# Side-chain replacements in a nanobody against a Copia-like domain

The target was the Retrotransposon Copia-like N-terminal domain-containing protein from Poales.

Target sequence: MAGSSSSASGIASMLTHPVSEKLAKNNHATWKAQVVATMRGARLEGYLTGKATAPAAELDGKDGDKGVKVVNPAYDDWLASDQQVLSFLLASVSKEVLTQIATKTTAVDAWRTIETMFSSQKRARAVNTRLALSTTHKGI

Starting nanobody, numbered sequentially: EVQLQASGGGLVQAGGSLRLSCAASRSLSRFGNVGWYRQAPGKQRELVASINVNDFEIYPDSVKGRFAISRDNAENTVYLQMNSLKPEDTAVYYCNTAYPSGKQFWGQGTQVTVSS

Modelled complex:
């Protein structure tokens, strides 16, 4: 059997081919557009925005006379999806960005950290560009 | 409450190997992150390896290619295989788990000493 049977899930395909370039200093807008489009197409955008909230990890058991808690399968499903989006983000960034998000525990926390990094970087770069142009004029 | 028990440290010559184990009192499949950290005297604790529920692994450049993290969910145990050990790997090694909420649990450290 030599066929390219693609029984692999859409998320596994996502992790194999995440983005055209890893997130670096100068490509945040292009990178973000690709990530959002990928997540929306996979119906996983809620894990970036935080709309996909974690359900309770345990439920009350049917054996109520002993107070037994049972696992909630919905939590396990949520965790698997959240961690796959997180893994996609981790695989899609440069080493420099990875150091800032490597220990984040959810996709939304990693996403917000990235967005904060690149908001601040955009403002700092814009100021430095104006200063550099001003210095060049004065240097003549 | 999560209890973690690390073991497998010891004295080994440079170029040798060790395998660390960390047994957890709760199912590893329900943490967002499981990993190993190390701390040498006078240095900050640093990440050595981590693995999530989807088997995504992270290693710093200093150990990549030499160390391998793995887990056995049936035994609630995470492992660190350390190969090609160097004197610079001498440290106390700690295992760690983290829930999605960010709540973390730490094991008691196990000493690894690599002699030249």
């Amino acid at each position: 059997m030599a066929g390219s049977s693609s029984s692999a899930s859409g998320i596994a395909s996502m992790l194999t081919h995440p983005v055209s370039e890893k997130l670096a200093k100068n490509n945040h807008a292009t990178w973000k557009a690709q990530v959002v489009a990928t997540m929306r197409g996979a119906r996983l955008e809620g894990y970036l925005t935080g709309k996909a909230t974690a359900p309770a990890a345990e439920l009350d058991g049917k054996d109520g006379d002993k107070g037994v808690k049972v696992v909630n399968p919905a939590y396990d499903d949520w965790l698997a999806s959240d961690q796959q989006v997180l893994s996609f983000l981790l695989a899609s960034v440069s080493k420099e960005v990875l150091t800032q998000i490597a220990t984040k525990t959810t996709a939304v926390d990693a996403w917000r950290t990235i967005e904060t990094m690149f908001s601040s970087q955009k403002r700092a770069r814009a100021v430095n560009t104006r200063l550099a142009l001003s210095t060049t004029h004065k240097g003549i | 409450e999560v209890q973690l028990q690390a073991s497998g440290g010891g004295l080994v010559q440079a170029g040798g190997s060790l395998r660390l184990s960390c047994a957890a009192s709760r199912s590893l499949s329900r943490f967002g992150n499981v990993g190993w950290y190390r701390q040498a005297p006078g240095k900050q604790r640093e990440l050595v390896a981590s693995i999530n529920v989807n088997d995504f692994e992270i290693y710093p450049d200093s150990v990549k290619g030499r160390f391998a993290i793995s887990r056995d969910n049936a035994e609630n145990t995470v492992y660190l295989q350390m190969n090609s050990l160097k004197p610079e790997d001498t440290a106390v090694y700690y295992c760690n788990t983290a829930y999605p909420s960010g709540k973390q649990f730490w094991g008691q450290g196990t000493q690894v000493t690599v002699s030249s």

All structures and outcomes described here were computed predictions, not experimental measurements.

## CDR2 and the flanking loops

With G32F/N52L/F56L, the predicted complex seemed far more loosely bound. In the starting binder, CDR1 Gly32 had grazed target Leu79 and Gln83, while in CDR2 Asn52 had hydrogen-bonded to target Ser87 and Phe56 had rested on Ser87, Leu90 and Ala91. The candidate had no reliable pose, and no single replacement could be blamed.

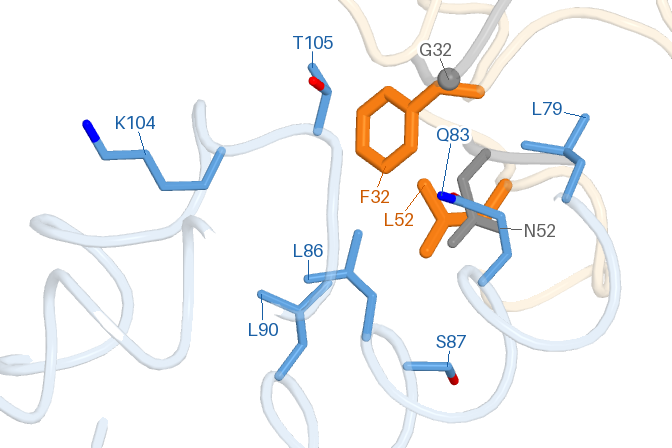
G32F and N52L near target Gln83, Ser87 and Thr105, with old side chains gray, new ones orange and target residues blue. The close-ups each come from a single predicted structure, whose polar contacts are dashed; the discussion ignores those that don't recur across predictions.

N54A/F56V was, by prediction, a heavy loser for binding. It removed the CDR2 Asn54 side chain, which had hydrogen-bonded to the backbone of target Ala80, and exchanged the ring at 56 for a short, branched group. The model could not place this candidate with confidence.

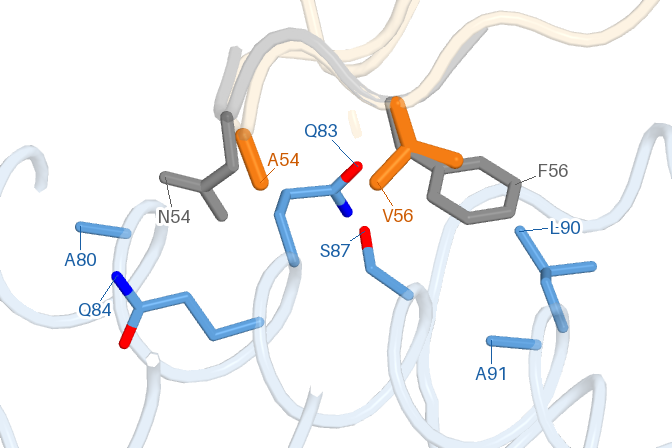
N54A/F56V laid onto the earlier pose, beside target Ala80, Gln83, Ser87 and Leu90.

Relative to the running best, N52G made the predicted interaction far weaker. Glycine could neither hydrogen-bond to target Ser87 as asparagine had nor fill the vacated space, and it may have loosened CDR2. No dependable pose emerged, suggesting that position 52 needed a side chain.

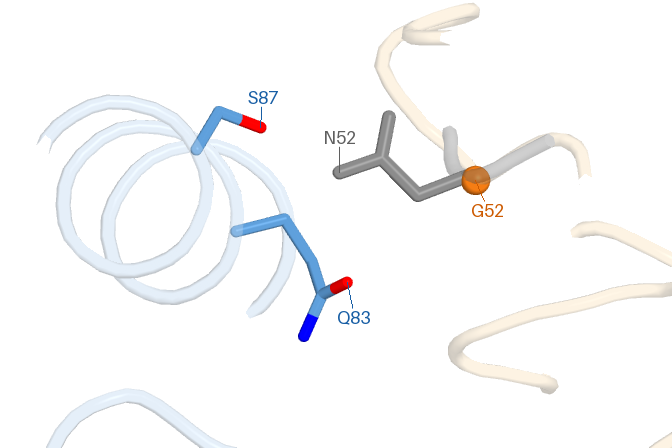
N52G laid onto the earlier pose, beside target Gln83 and Ser87.

According to the model, F56R/G102E greatly decreased binding. Charges replaced both the ring lying against target Leu90 and Ala91 and a CDR3 glycine that had brushed Thr105. Arginine probably suited that nonpolar patch poorly, but the pose was uncertain and the two effects were inseparable.

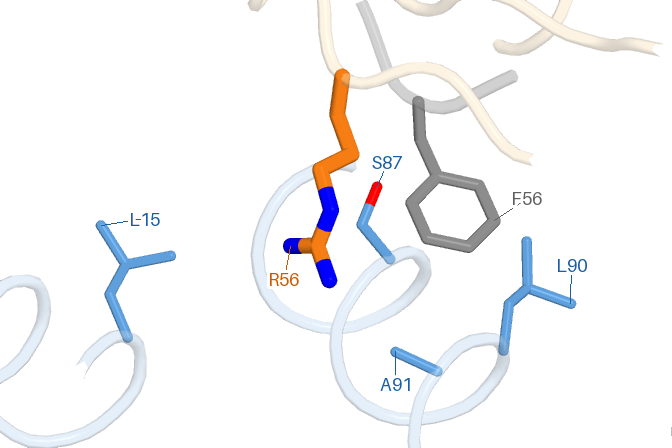
F56R near target Ser87, Leu90 and Ala91.

With G102R alone, the modelled complex seemed more loosely bound. The arginine reached beyond target Thr105 to form a salt bridge with Asp109, and binder Tyr37 gained contact with target Thr103. However, the new charge also lay near target Arg112, and repulsion or lost glycine flexibility may have outweighed these gains.

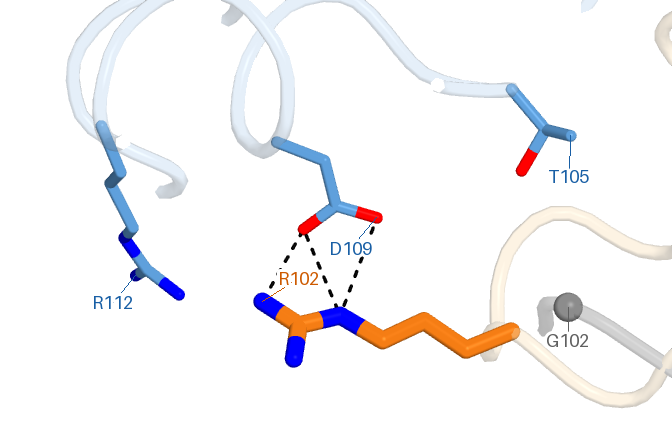
G102R with target Thr105, Asp109 and Arg112.

N54A was a predicted winner by a large margin and became the running best. The hydrogen bond to target Ala80 gave way to packing against Gln83 and Gln84. A methyl group probably fitted this helical surface without the cost of stripping water from an amide. The result also implicated F56V in the earlier loss with N54A/F56V.

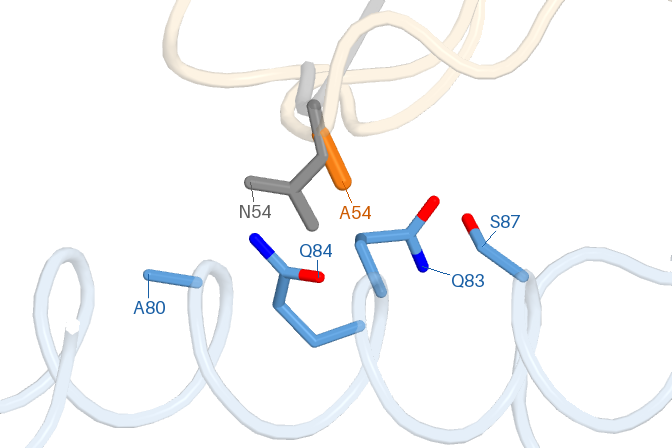
N54A with target Ala80, Gln83 and Gln84.

## CDR1 and CDR3

Relative to the running best, now carrying Ala54, R30H/F56V made the computed interaction far weaker. CDR1 Arg30 had formed a salt bridge with target Asp76, hydrogen-bonded to the Ala57 backbone and engaged Tyr75. Shorter, mostly neutral histidine was unlikely to reproduce this, but no trustworthy pose was obtained, and the already suspect F56V could have sufficed for the loss.

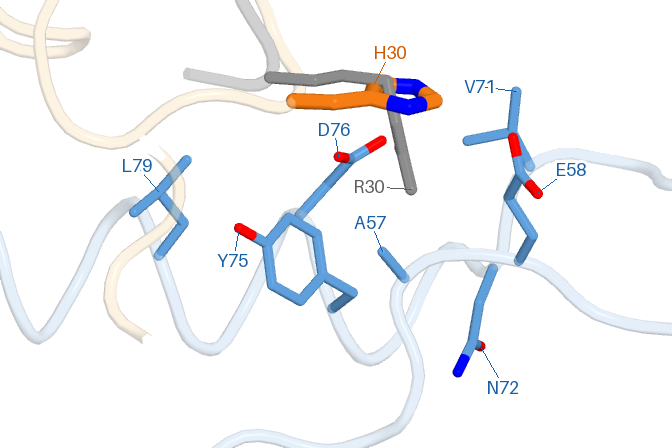
R30H near target Ala57, Tyr75 and Asp76.

The model indicated that G32I/V53P sharply decreased binding. Binder Gly32 and CDR2 Val53 had both faced target Leu79 and Gln83, the valine more closely. Isoleucine may have crowded this space, or proline may have distorted CDR2; without a credible pose, neither explanation could be checked.

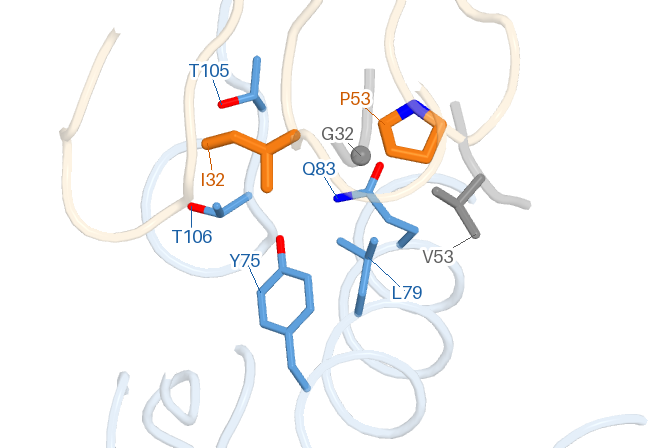
G32I/V53P near target Leu79, Gln83 and Thr105.

With R30H/G32S/P100T, the predicted complex seemed much more loosely bound. Binder His30 touched target Val71 and hydrogen-bonded to Asp76, but lacked the salt bridge and the Ala57 and Tyr75 contacts. Ser32 met target Thr105. In CDR3, Thr100 retained proline's Trp78 contact and backbone bond to Thr105, adding hydrogen bonds to Tyr75 and contact with Thr106. Lost proline rigidity may have mattered, but the contacts did not identify a cause.

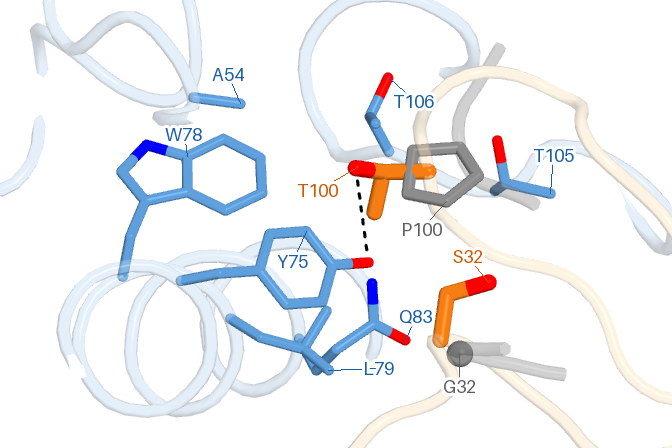
P100T and G32S with target Tyr75, Trp78, Thr105 and Thr106.

A98K was predicted to be neutral for binding and was not retained. The longer CDR3 side chain lay against target Thr105, which alanine had scarcely reached, but its charge found no partner.

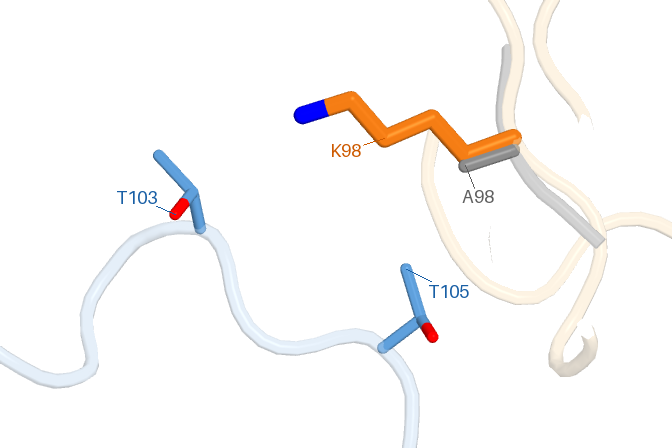
A98K beside target Thr103 and Thr105.

## CDR2 along the helical face

Against the running best, A54N/D55N made the predicted interaction far weaker. The restored binder Asn54 touched target Gln83 and hydrogen-bonded to its backbone, but lost alanine's contact with Gln84. CDR2 position 55 had no lasting target contact in either form, so reversing the earlier gain at 54 was the likelier cause.

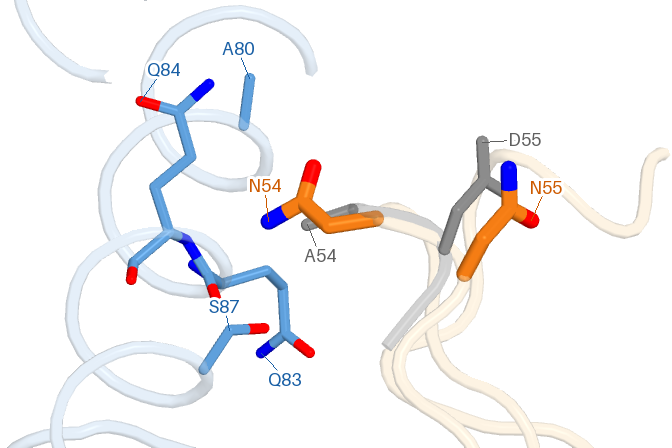
A54N/D55N near target Ala80, Gln83 and Gln84.

According to the model, G32A/N52F/D55G increased binding, and this candidate became the running best. Binder Phe52 exchanged asparagine's contacts with target Gln83 and Ser87 for packing on Leu86 and Leu90. Ala32 settled against target Thr105, while Gly55 remained out of contact. The pose shifted, costing binder Arg30 its backbone bond to Tyr75, Val53 its Leu79 contact and Phe56 its Ser87 contact. Covering the leucines with a ring plausibly compensated, although no replacement was isolated.

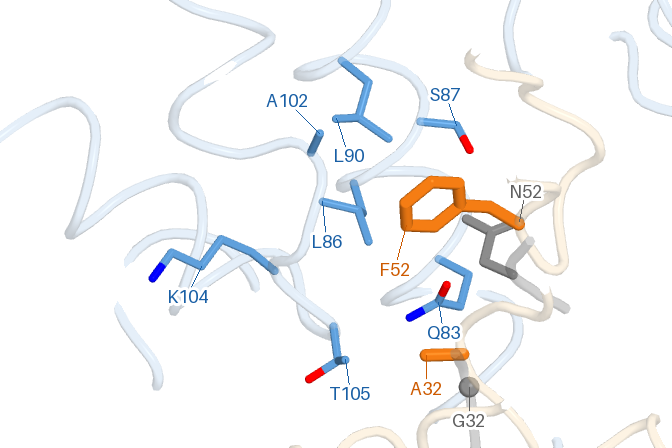
N52F and G32A with target Leu86, Leu90 and Thr105.

With Y59V, the modelled complex seemed just as tightly bound, and the running best stood. CDR2 Tyr59 had only skimmed target Met1, and valine made no persistent contact, so little was apparently at stake.

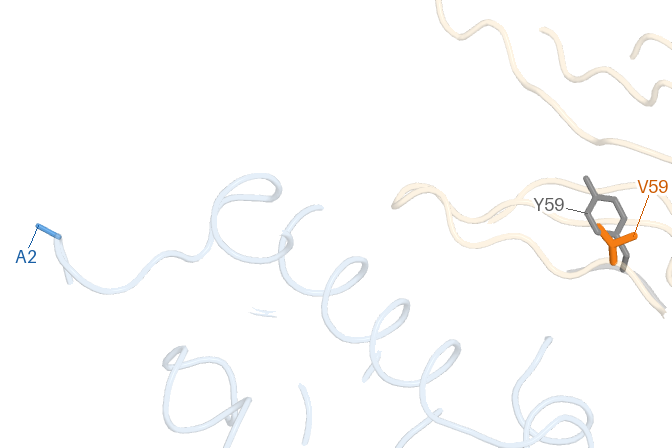
Y59V near target Ala2.

Y59D was likewise neutral in the prediction and was set aside. Aspartate also stayed clear of the target, consistent with a peripheral position indifferent to size and charge.

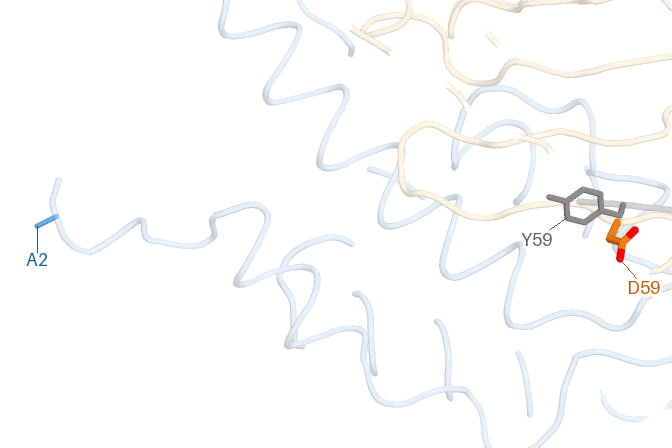
Y59D near target Ala2.

## Around Leu79 and Thr105

Relative to the running best, R30Q/N33W made the predicted interaction neither stronger nor weaker and was not kept. Binder Gln30 lost arginine's contacts with target Ala57, Asn72, Tyr75 and Asp76, and Pro100 left target Trp78. In CDR1, Asn33 had hardly reached target Lys104 and Thr105, whereas Trp33 covered Thr103 and Thr105 and hydrogen-bonded to the Thr103 backbone. Gains on this loop may have offset the losses.

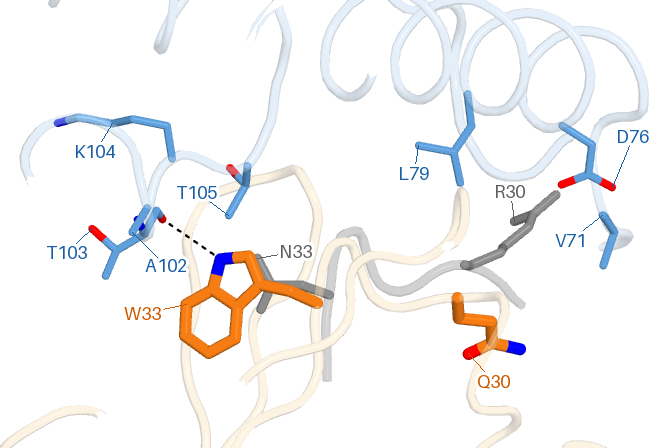
R30Q/N33W with target Asp76, Thr103 and Thr105.

The model indicated that V53L/A98K increased binding, and both replacements were kept. Binder Leu53 maintained valine's contact with target Gln83 and regained Leu79, which had been lost when the pose shifted. Lys98 again lay against target Thr105. Because A98K had been neutral alone, leucine's longer nonpolar reach was the likelier contributor, although that test had used an earlier background.

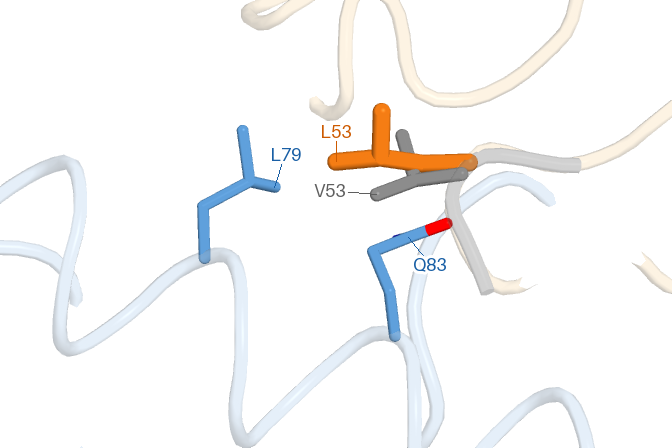
V53L with target Leu79 and Gln83.

## The interface as a whole

This candidate was the best overall. It carried G32A/N52F/V53L/N54A/D55G/A98K, had a confidently modelled interface and was predicted to bind far better than the starting nanobody.

Final sequence: EVQLQASGGGLVQAGGSLRLSCAASRSLSRFANVGWYRQAPGKQRELVASIFLAGFEIYPDSVKGRFAISRDNAENTVYLQMNSLKPEDTAVYYCNTKYPSGKQFWGQGTQVTVSS

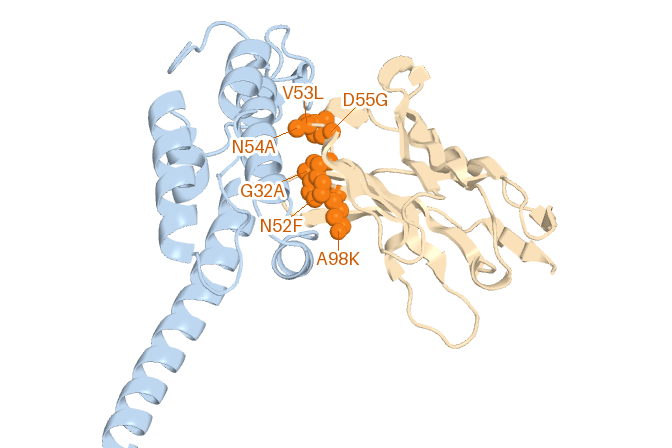
The final complex, with the target pale blue, the binder pale orange and side chains differing from the start as orange spheres.

The predictions favored a largely nonpolar CDR2 against the target's helical face. This meant phenylalanine at 52 on Leu86, Leu90 and Ala102, leucine at 53 on Leu79 and Gln83, and phenylalanine at 56 on Leu90, Ala91 and Leu98. The clearest single preference was for alanine over asparagine at 54, against Gln83 and Gln84.

Around this core, the favored design placed Ala32 and Lys98 against target Thr105, with Pro100 bonded to that residue through its backbone and resting on Leu79. Binder Ile58 touched target Ala102. Salt bridges joined binder Arg30 to target Asp76 and framework Asp61 to target Lys95, although losing Arg30 was tolerated alongside Trp33. Position 59 accepted both replacements tried.

The predictions argued against glycine at 52, arginine at 102 and losing the ring at 56. Bulky residues at 32, histidine at 30, leucine at 52, proline at 53 and threonine at 100 appeared only in unfavorable combinations, so the case against each was less certain. Overall, the predictions favored well-fitted nonpolar packing over additional hydrogen bonds or salt bridges.